The target is a ribosomal protein eL8/eL30/eS12/Gadd45 domain-containing protein from Opisthokonta.

Target sequence: MAKKKQVLEGISFKLPLAIKTGKYAVGYRQTLRLLRKNEVKYLVVAANFPSVLRKKLEYYSALLGDLPLTIYSGNNNELAKLCEFKHRASVVSILDEGEADLLGIQG

Starting minibinder sequence: NLNLEEELYSPEEVREAMEEDLDEIFDQLKEEYGDDFTEEDREMFEAMFDELIYGPDDDEEYTKEDVENIYRMIKNIRRVYRYIHRLRRAAQ

Predicted starting complex, target first:
Amino acid sequence: MAKKKQVLEGISFKLPLAIKTGKYAVGYRQTLRLLRKNEVKYLVVAANFPSVLRKKLEYYSALLGDLPLTIYSGNNNELAKLCEFKHRASVVSILDEGEADLLGIQG
Amino acid sequence: NLNLEEELYSPEEVREAMEEDLDEIFDQLKEEYGDDFTEEDREMFEAMFDELIYGPDDDEEYTKEDVENIYRMIKNIRRVYRYIHRLRRAAQ
């Protein structure tokens, strides 16, 4: 019963939609490359992403003019499962939201 | 003038090009915040930009737009440090 209360407006719905209809990249190294090019529109990190690296992404986001960043409540396995990736994913960069409205998510 | 139309830069060239800009911003921070802006703070920002430039480890060449984006990030260091400084003072 509680699982059916998951709203269609949360990150758990919007992120898979952005991946299916937009453009994305996976991984910390790919994220750094895209940040230097100013191509990232939204960052999602898994809850178990190392805090040292998460803080670096938060500072990069601030240096880029407060790039949106969400900490997903699940670990890297759960984030990968959500996105239907074959491998664990600790960082997901969204380059194009597609049909998803990720900026409508309140942090 | 050949270089103005489609110049590509190596990671090393980018790092060298921004050295003076980084030093200028850090000098401004040291002047504004005195001893509150520490060597560790300077090293943190330098490491972040080194990681941004060298971290992908793909030897990819940089466009002029890539370099301009890095300059914009450097200019934001003062704003980011002001926030960090405010948080530290609030924690004291």

All structures and binding outcomes here are computed predictions, not measurements.

## Round 1: D66Y and R72I

Both edits fall in the binder's helix 3, where D66 forms a salt bridge with target K37, and R72 grazes target N38 and L63. The predicted effect on affinity is detrimental, so the starting design remains the parent, the design on which edits are made.

Y66 rests against K37 but cannot pair with its charge, and I72 only brushes L63. The lost salt bridge is a plausible cause, though the edits are not tested separately.

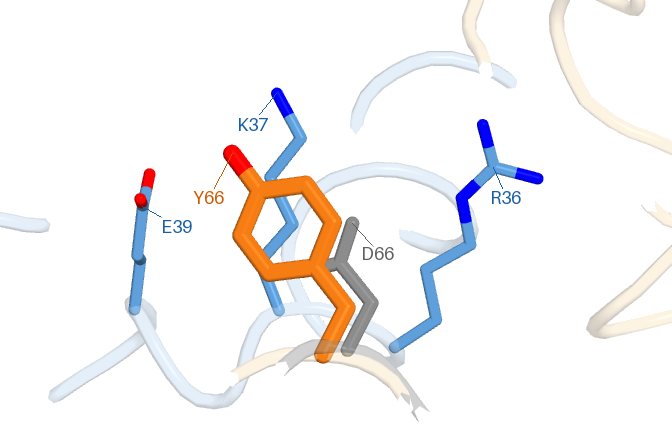
D66Y beside target R36, K37 and E39, with the old side chain in gray, the new one in orange and target residues in blue. Each close-up shows one of several predicted models, with close polar atoms joined by dashes; some don't hold up in repeat predictions, and the text doesn't count them.

## Round 2: E51L and V80R

Binder E51, in helix 2, hydrogen-bonds to target Y28, lies against Y28 and L32, and pairs with K56. Binder V80, in helix 3, contacts target A62 and L63. These edits make predicted binding much weaker, and neither is kept.

The variant cannot be placed reliably on the target, so its contacts are unknown. Leucine cannot make glutamate's polar bonds, and arginine brings bulk and charge to a nonpolar patch; either could be responsible.

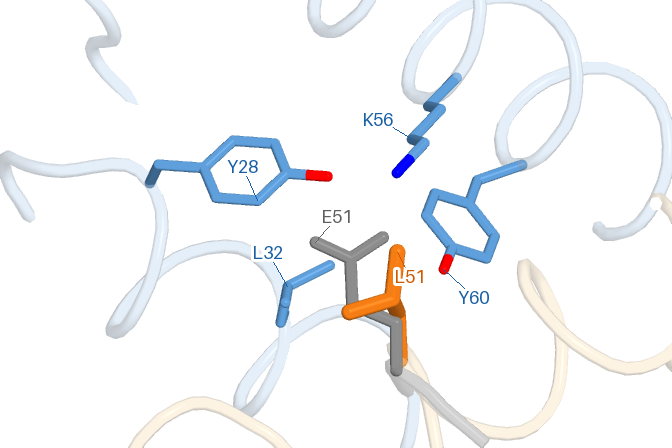
E51L with target Y28, L32, K56 and Y60, the variant overlaid on the parent's pose.

## Round 3: M44D and E60G

Binder M44, in helix 2, leans on target Y59. Binder E60, in the loop between helices 2 and 3, forms salt bridges with target R33, R36 and K37. Predicted binding after these edits is sharply reduced, and the parent stands.

Neither new residue keeps a consistent contact. Aspartate is a poor substitute for methionine against an aromatic ring, and glycine offers the basic cluster no charge, so both losses may contribute.

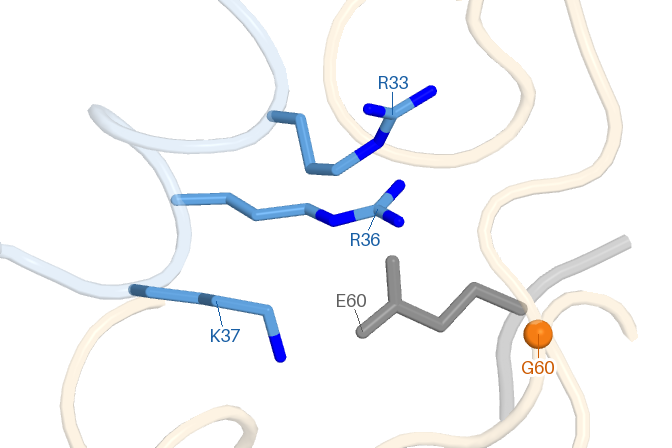
E60G beside target R33, R36 and K37.

## Round 4: F49Y and E51S

In the binder's helix 2, F49 sits against target L63, while E51 engages target Y28, L32 and K56. Under these edits, the interface is expected to become far weaker, and both are dropped.

No dependable binding arrangement emerges, leaving no contacts to explain the result. Tyrosine's hydroxyl may fit poorly in nonpolar surroundings, and serine is probably too short to reach K56.

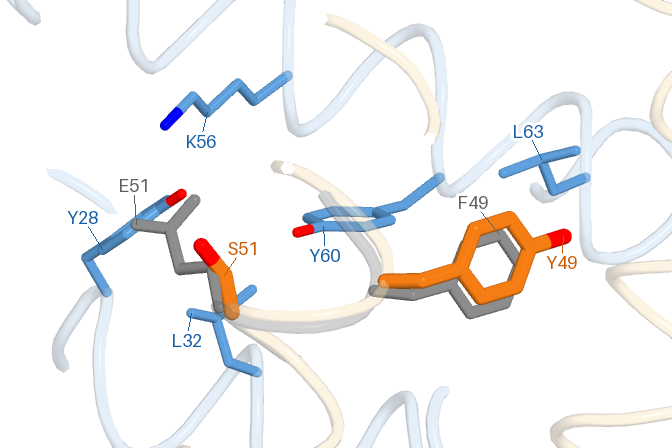
E51S and F49Y with target Y28, L32, K56, Y60 and L63.

## Round 5: G55Y and M73F

Binder G55, in the loop, just reaches target R29. Binder M73, in helix 3, nestles against target L63 and L64. Predicted binding by this variant trails the parent's by a wide margin, and it is set aside.

Y55 meets target R29 and L32, F73 adds target Y60 to its leucine contacts, and binder E51 gains a hydrogen bond to Y60. However, binder F49 leaves L63, P56 leaves L32, and N69 loses its bond to the backbone of target L35. One or both rings may be too bulky, displacing existing contacts.

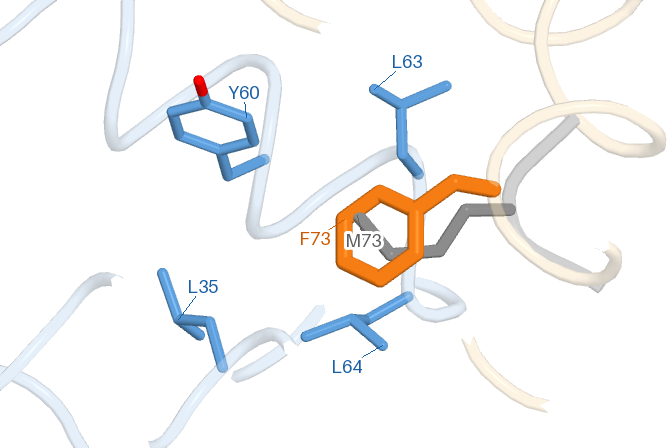
M73F among target L35, Y60, L63 and L64.

## Round 6: E51S and E60I

These edits remove the binder glutamates that pair with target K56 and with target R33, R36 and K37, respectively. Against the target, this form is predicted to perform worse than the parent, which is retained.

S51 only skims target Y60, and I60 hardly reaches R36 and K37. Binder L52 gains a backbone hydrogen bond to R36, and P56 shifts from target L32 to R29. Removing negative charge from this basic surface probably hurts, though each edit's share is unclear.

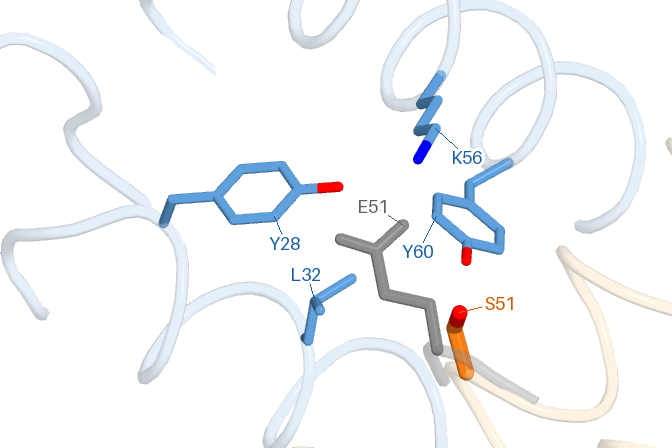
E51S with target Y28, L32, K56 and Y60.

## Round 7: E51D and G55A

Binder E51, which touches target Y28, L32 and K56, is shortened, and G55, at the fringe of target R29, gains a methyl group. No effect on affinity is expected, and the parent stays.

D51 keeps the K56 salt bridge but gives up Y28 and L32, while A55 meets target R33. Binder L52 picks up target L35, and P56 again moves from L32 to R29. Either the lost contacts matter little or the new ones offset them.

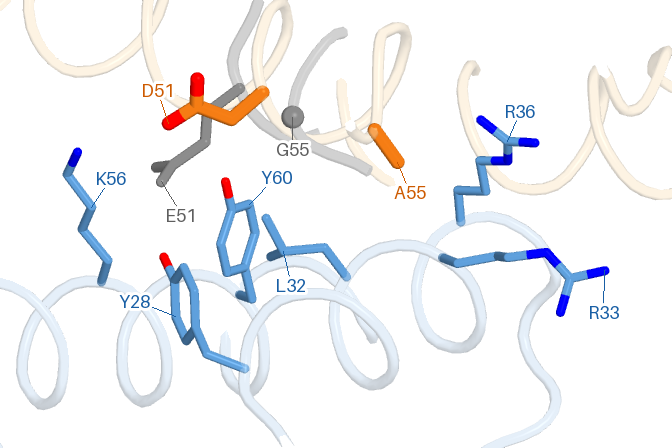
E51D and G55A with target Y28, L32, R33, R36, K56 and Y60.

## Round 8: E60D and V80S

Binder E60 spans target R33, R36 and K37, and binder V80 covers target A62 and L63. The pair of edits makes modelled binding much weaker and is discarded.

D60 pairs only with R36, suggesting that reach matters as well as charge. S80 still touches A62 and L63, but puts a hydroxyl against nonpolar side chains. Binder R79 also loses its bond to the A62 backbone, while M48 gains contact with L63. Either edit could account for the drop.

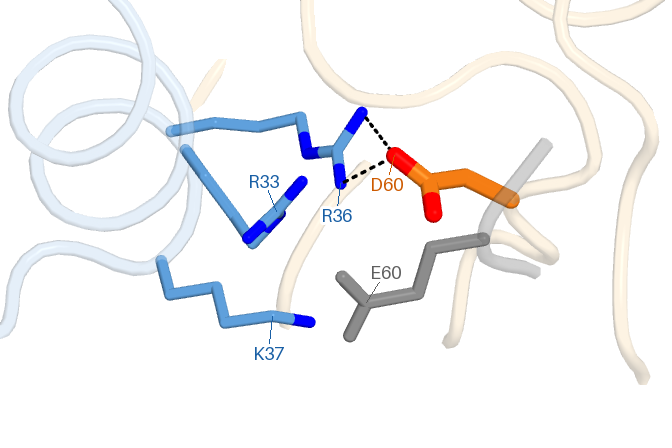
E60D facing target R33, R36 and K37.

## Round 9: G55V and D66E

Binder G55 has only a glancing contact with target R29, and binder D66 pairs with target K37. Predicted binding after these edits is improved, and the variant becomes the parent.

V55 lies against target R29, L32 and R33. The longer E66 forms a salt bridge with target R36 while still touching K37, and R36 also gains contact with binder I70 and a backbone hydrogen bond from L52. Binder P56 trades its packing against L32 and R33 for R29, and E60 loses its R33 salt bridge. Compact nonpolar packing at 55 and fuller engagement of R36 may both help.

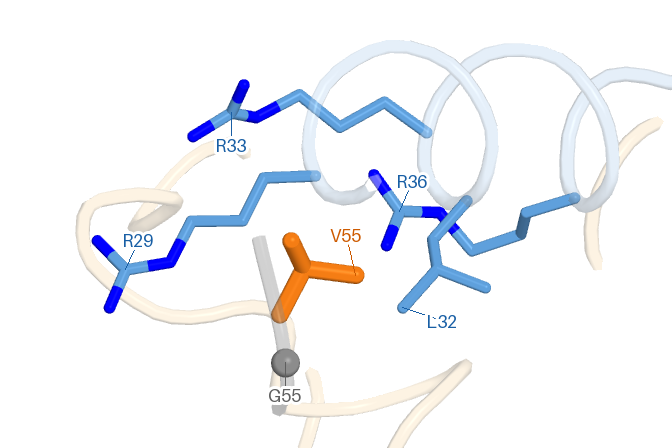
G55V with target R29, L32, R33 and R36.

## Round 10: P56G and Y62I

Both sites are in the binder's loop. P56 now rests on target R29 and makes a backbone hydrogen bond to R33, while Y62 lies along target R36 and hydrogen-bonds to it. Under these edits, the interface is predicted to become stronger, and both join G55V and D66E in the new parent.

I62 keeps only the packing against R36. The backbones of G56 and V55 now bond to R29, that of binder I53 bonds to R36, and binder E60 regains R33. Glycine's flexibility may let the loop turn its carbonyls toward the arginines, though Y62I could share the credit.

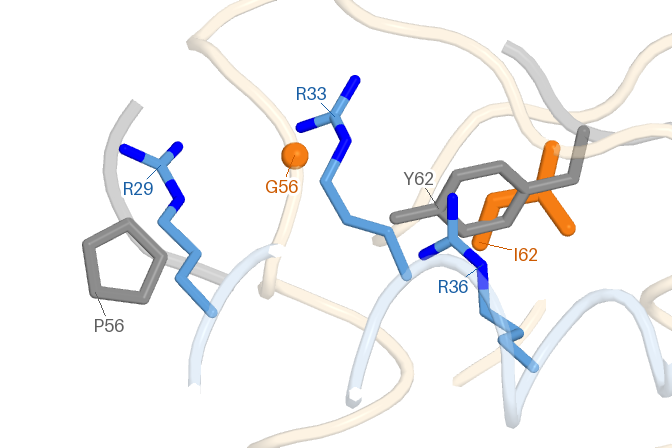
P56G and Y62I with target R29, R33 and R36, the old binder overlaid on the new pose.

## Round 11: R79M and I84V

In helix 3, binder R79 bonds to the backbone of target A62 and pairs with target D66, while binder I84 touches target Y59. Predicted binding by the variant resembles the parent's, and the edits are not carried forward.

M79 makes no lasting contact, and V84 still reaches Y59. The arginine's bonds appear dispensable, perhaps because water competes for them.

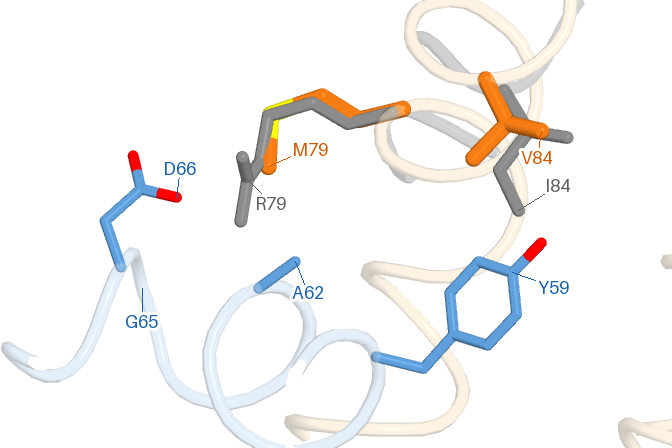
R79M and I84V with target Y59, A62, G65 and D66.

## Round 12: F49Q and I70L

Binder F49 contacts target L63, and binder I70, in helix 3, lies against target R36. This form is predicted to perform on a par with the parent, which stays in place.

L70 preserves the R36 contact, while Q49 has no stable target partner. The ring at 49 therefore seems unnecessary in this parent, and polarity alone there is unlikely to explain round 4.

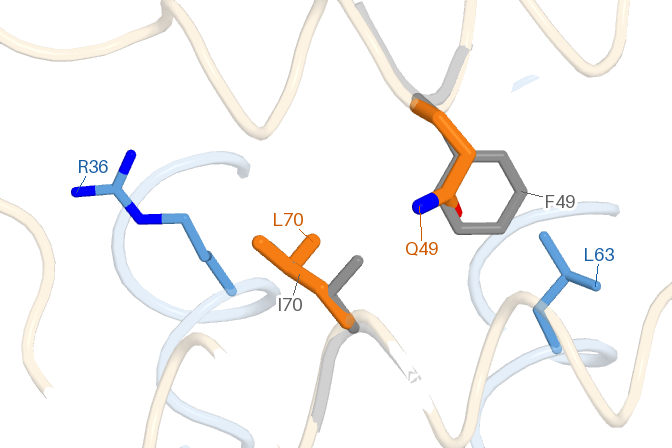
I70L and F49Q with target R36 and L63.

## Round 13: E51D and V55A

Binder E51 now hydrogen-bonds to target Y60 as well as engaging Y28, L32 and K56. Binder V55 contacts target L32 and R33, and its backbone bonds to R29. The expected effect on affinity is negligible, so the parent is unchanged.

D51 retains only the K56 salt bridge. A55 preserves valine's contacts, and binder D57 gains a salt bridge with R33. In this loop, a methyl group at 55 seems sufficient.

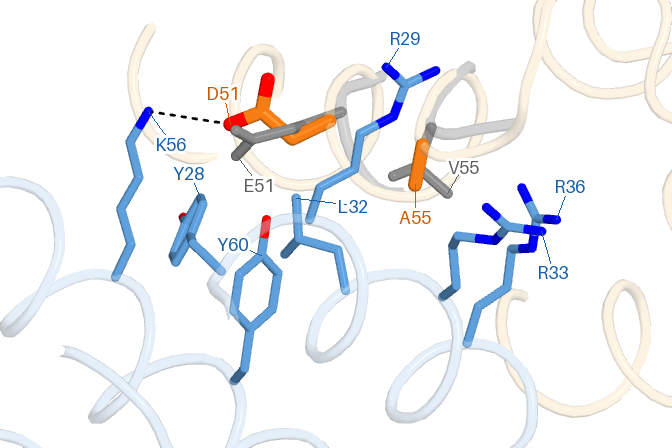
V55A and E51D with target Y28, R29, L32, R33, R36, K56 and Y60.

## Round 14: E51D and R79M

Binder E51 contacts target Y28, L32, K56 and Y60, and binder R79 holds target A62 and D66. Together the edits make predicted binding no different, and neither is adopted.

D51 again pairs with K56 alone, and M79 just brushes A62. This supports the inference that neither the tyrosine hydrogen bonds at 51 nor the salt bridge at 79 is essential.

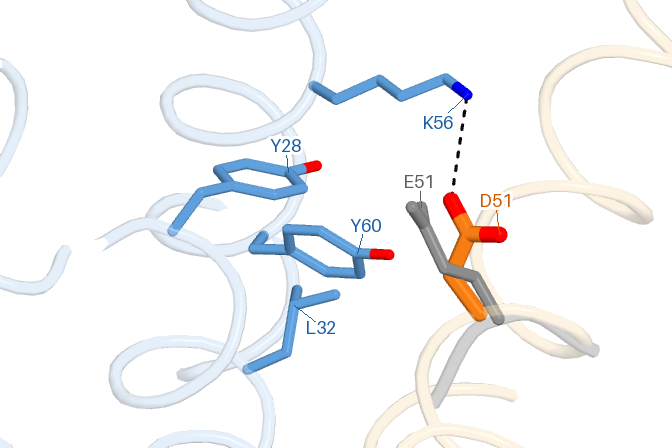
E51D with target Y28, L32, K56 and Y60.

## Round 15: E51S and L52V

Binder E51 supplies the salt bridge to target K56 and bonds to Y28 and Y60. Its neighbor L52 touches target L32, R36 and Y60, with a backbone bond to R36. Predicted binding after these edits is essentially unchanged, and the parent remains.

S51 only grazes L32 and Y60, and V52 keeps all but the packing against R36. Binder M73 gains target Y60, while G56 loses its bond to R29. Even the K56 salt bridge looks expendable here, so either the revised loop compensates or the partner edits drove the losses in rounds 4 and 6.

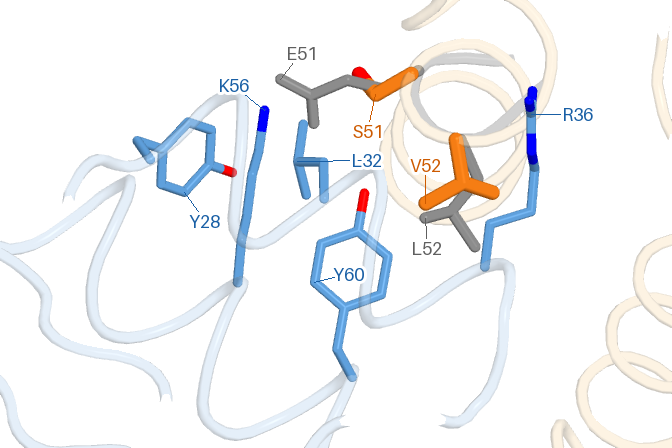
L52V and E51S with target Y28, L32, R36, K56 and Y60.

## Round 16: E51Q and I53Q

Binder E51 engages target Y28, L32, K56 and Y60, while I53, in helix 2, bonds to target R36 through its backbone. Under these edits, the interface is expected to become weaker, and they are dropped.

Q51 keeps the tyrosine hydrogen bonds and L32 contact but loses K56, and Q53 retains the backbone bond. Binder L52 slips off L32, while V55 gains packing against target R29. Since serine is tolerated at 51, the lost charge alone is an unconvincing explanation. I53Q may disturb the binder's own packing, but the contacts do not settle this.

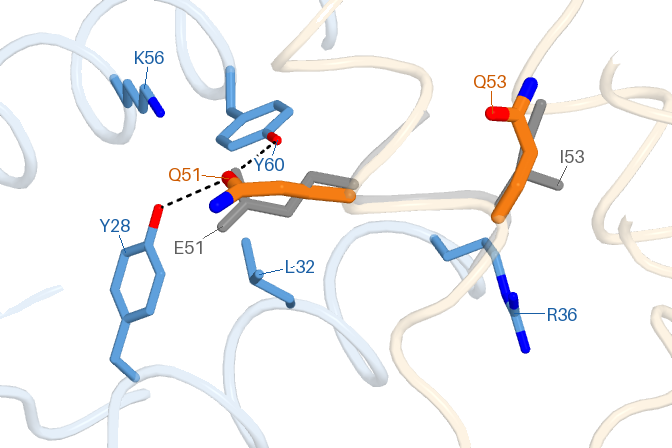
E51Q and I53Q with target Y28, L32, R36, K56 and Y60.

## The resulting design

The best design is the round 10 variant, carrying G55V, P56G, Y62I and D66E. Its interface is modelled with confidence, and it is predicted to bind better than the starting design.

Final sequence: NLNLEEELYSPEEVREAMEEDLDEIFDQLKEEYGDDFTEEDREMFEAMFDELIYVGDDDEEITKEEVENIYRMIKNIRRVYRYIHRLRRAAQ

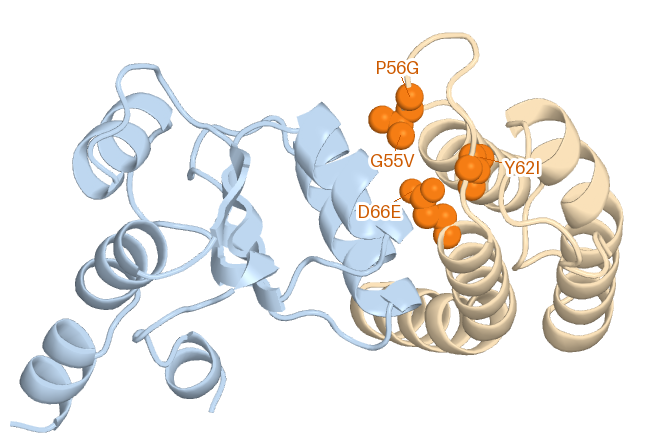
The final complex, with the target in pale blue, the binder in pale orange and side chains that differ from the start as orange spheres.

## What the predictions favor

Both gains come around the target's basic stretch of R29, R33, R36 and K37. The predictions favor meeting it with glutamates at binder 60 and 66, a compact nonpolar residue at 55, glycine at 56, and aliphatic residues at 62 and 70 beside R36. Backbone hydrogen bonds from binder 52, 53, 55 and 56 complete this arrangement, and binder N69 bonds to the backbone of target L35 and R36.

The target's Y59, Y60, A62, L63 and L64 form a largely nonpolar surface, covered by binder M44, M48, L52, M73, V80 and I84, with N76 bonding to the L63 backbone. Moderately sized hydrophobic side chains appear to suit it. Binder positions 49 and 79 tolerate change in the improved design, and 51 accepts aspartate or serine, but none of these changes brings a predicted gain.

The predictions argue against shortening or neutralizing binder E60, placing polar or charged residues at 44 or 80, and adding aromatic bulk at 55, 66 or 73. The pairs F49Y with E51S and E51Q with I53Q also fare poorly. Every edit is tested with a partner, so these preferences are inferences rather than isolated effects.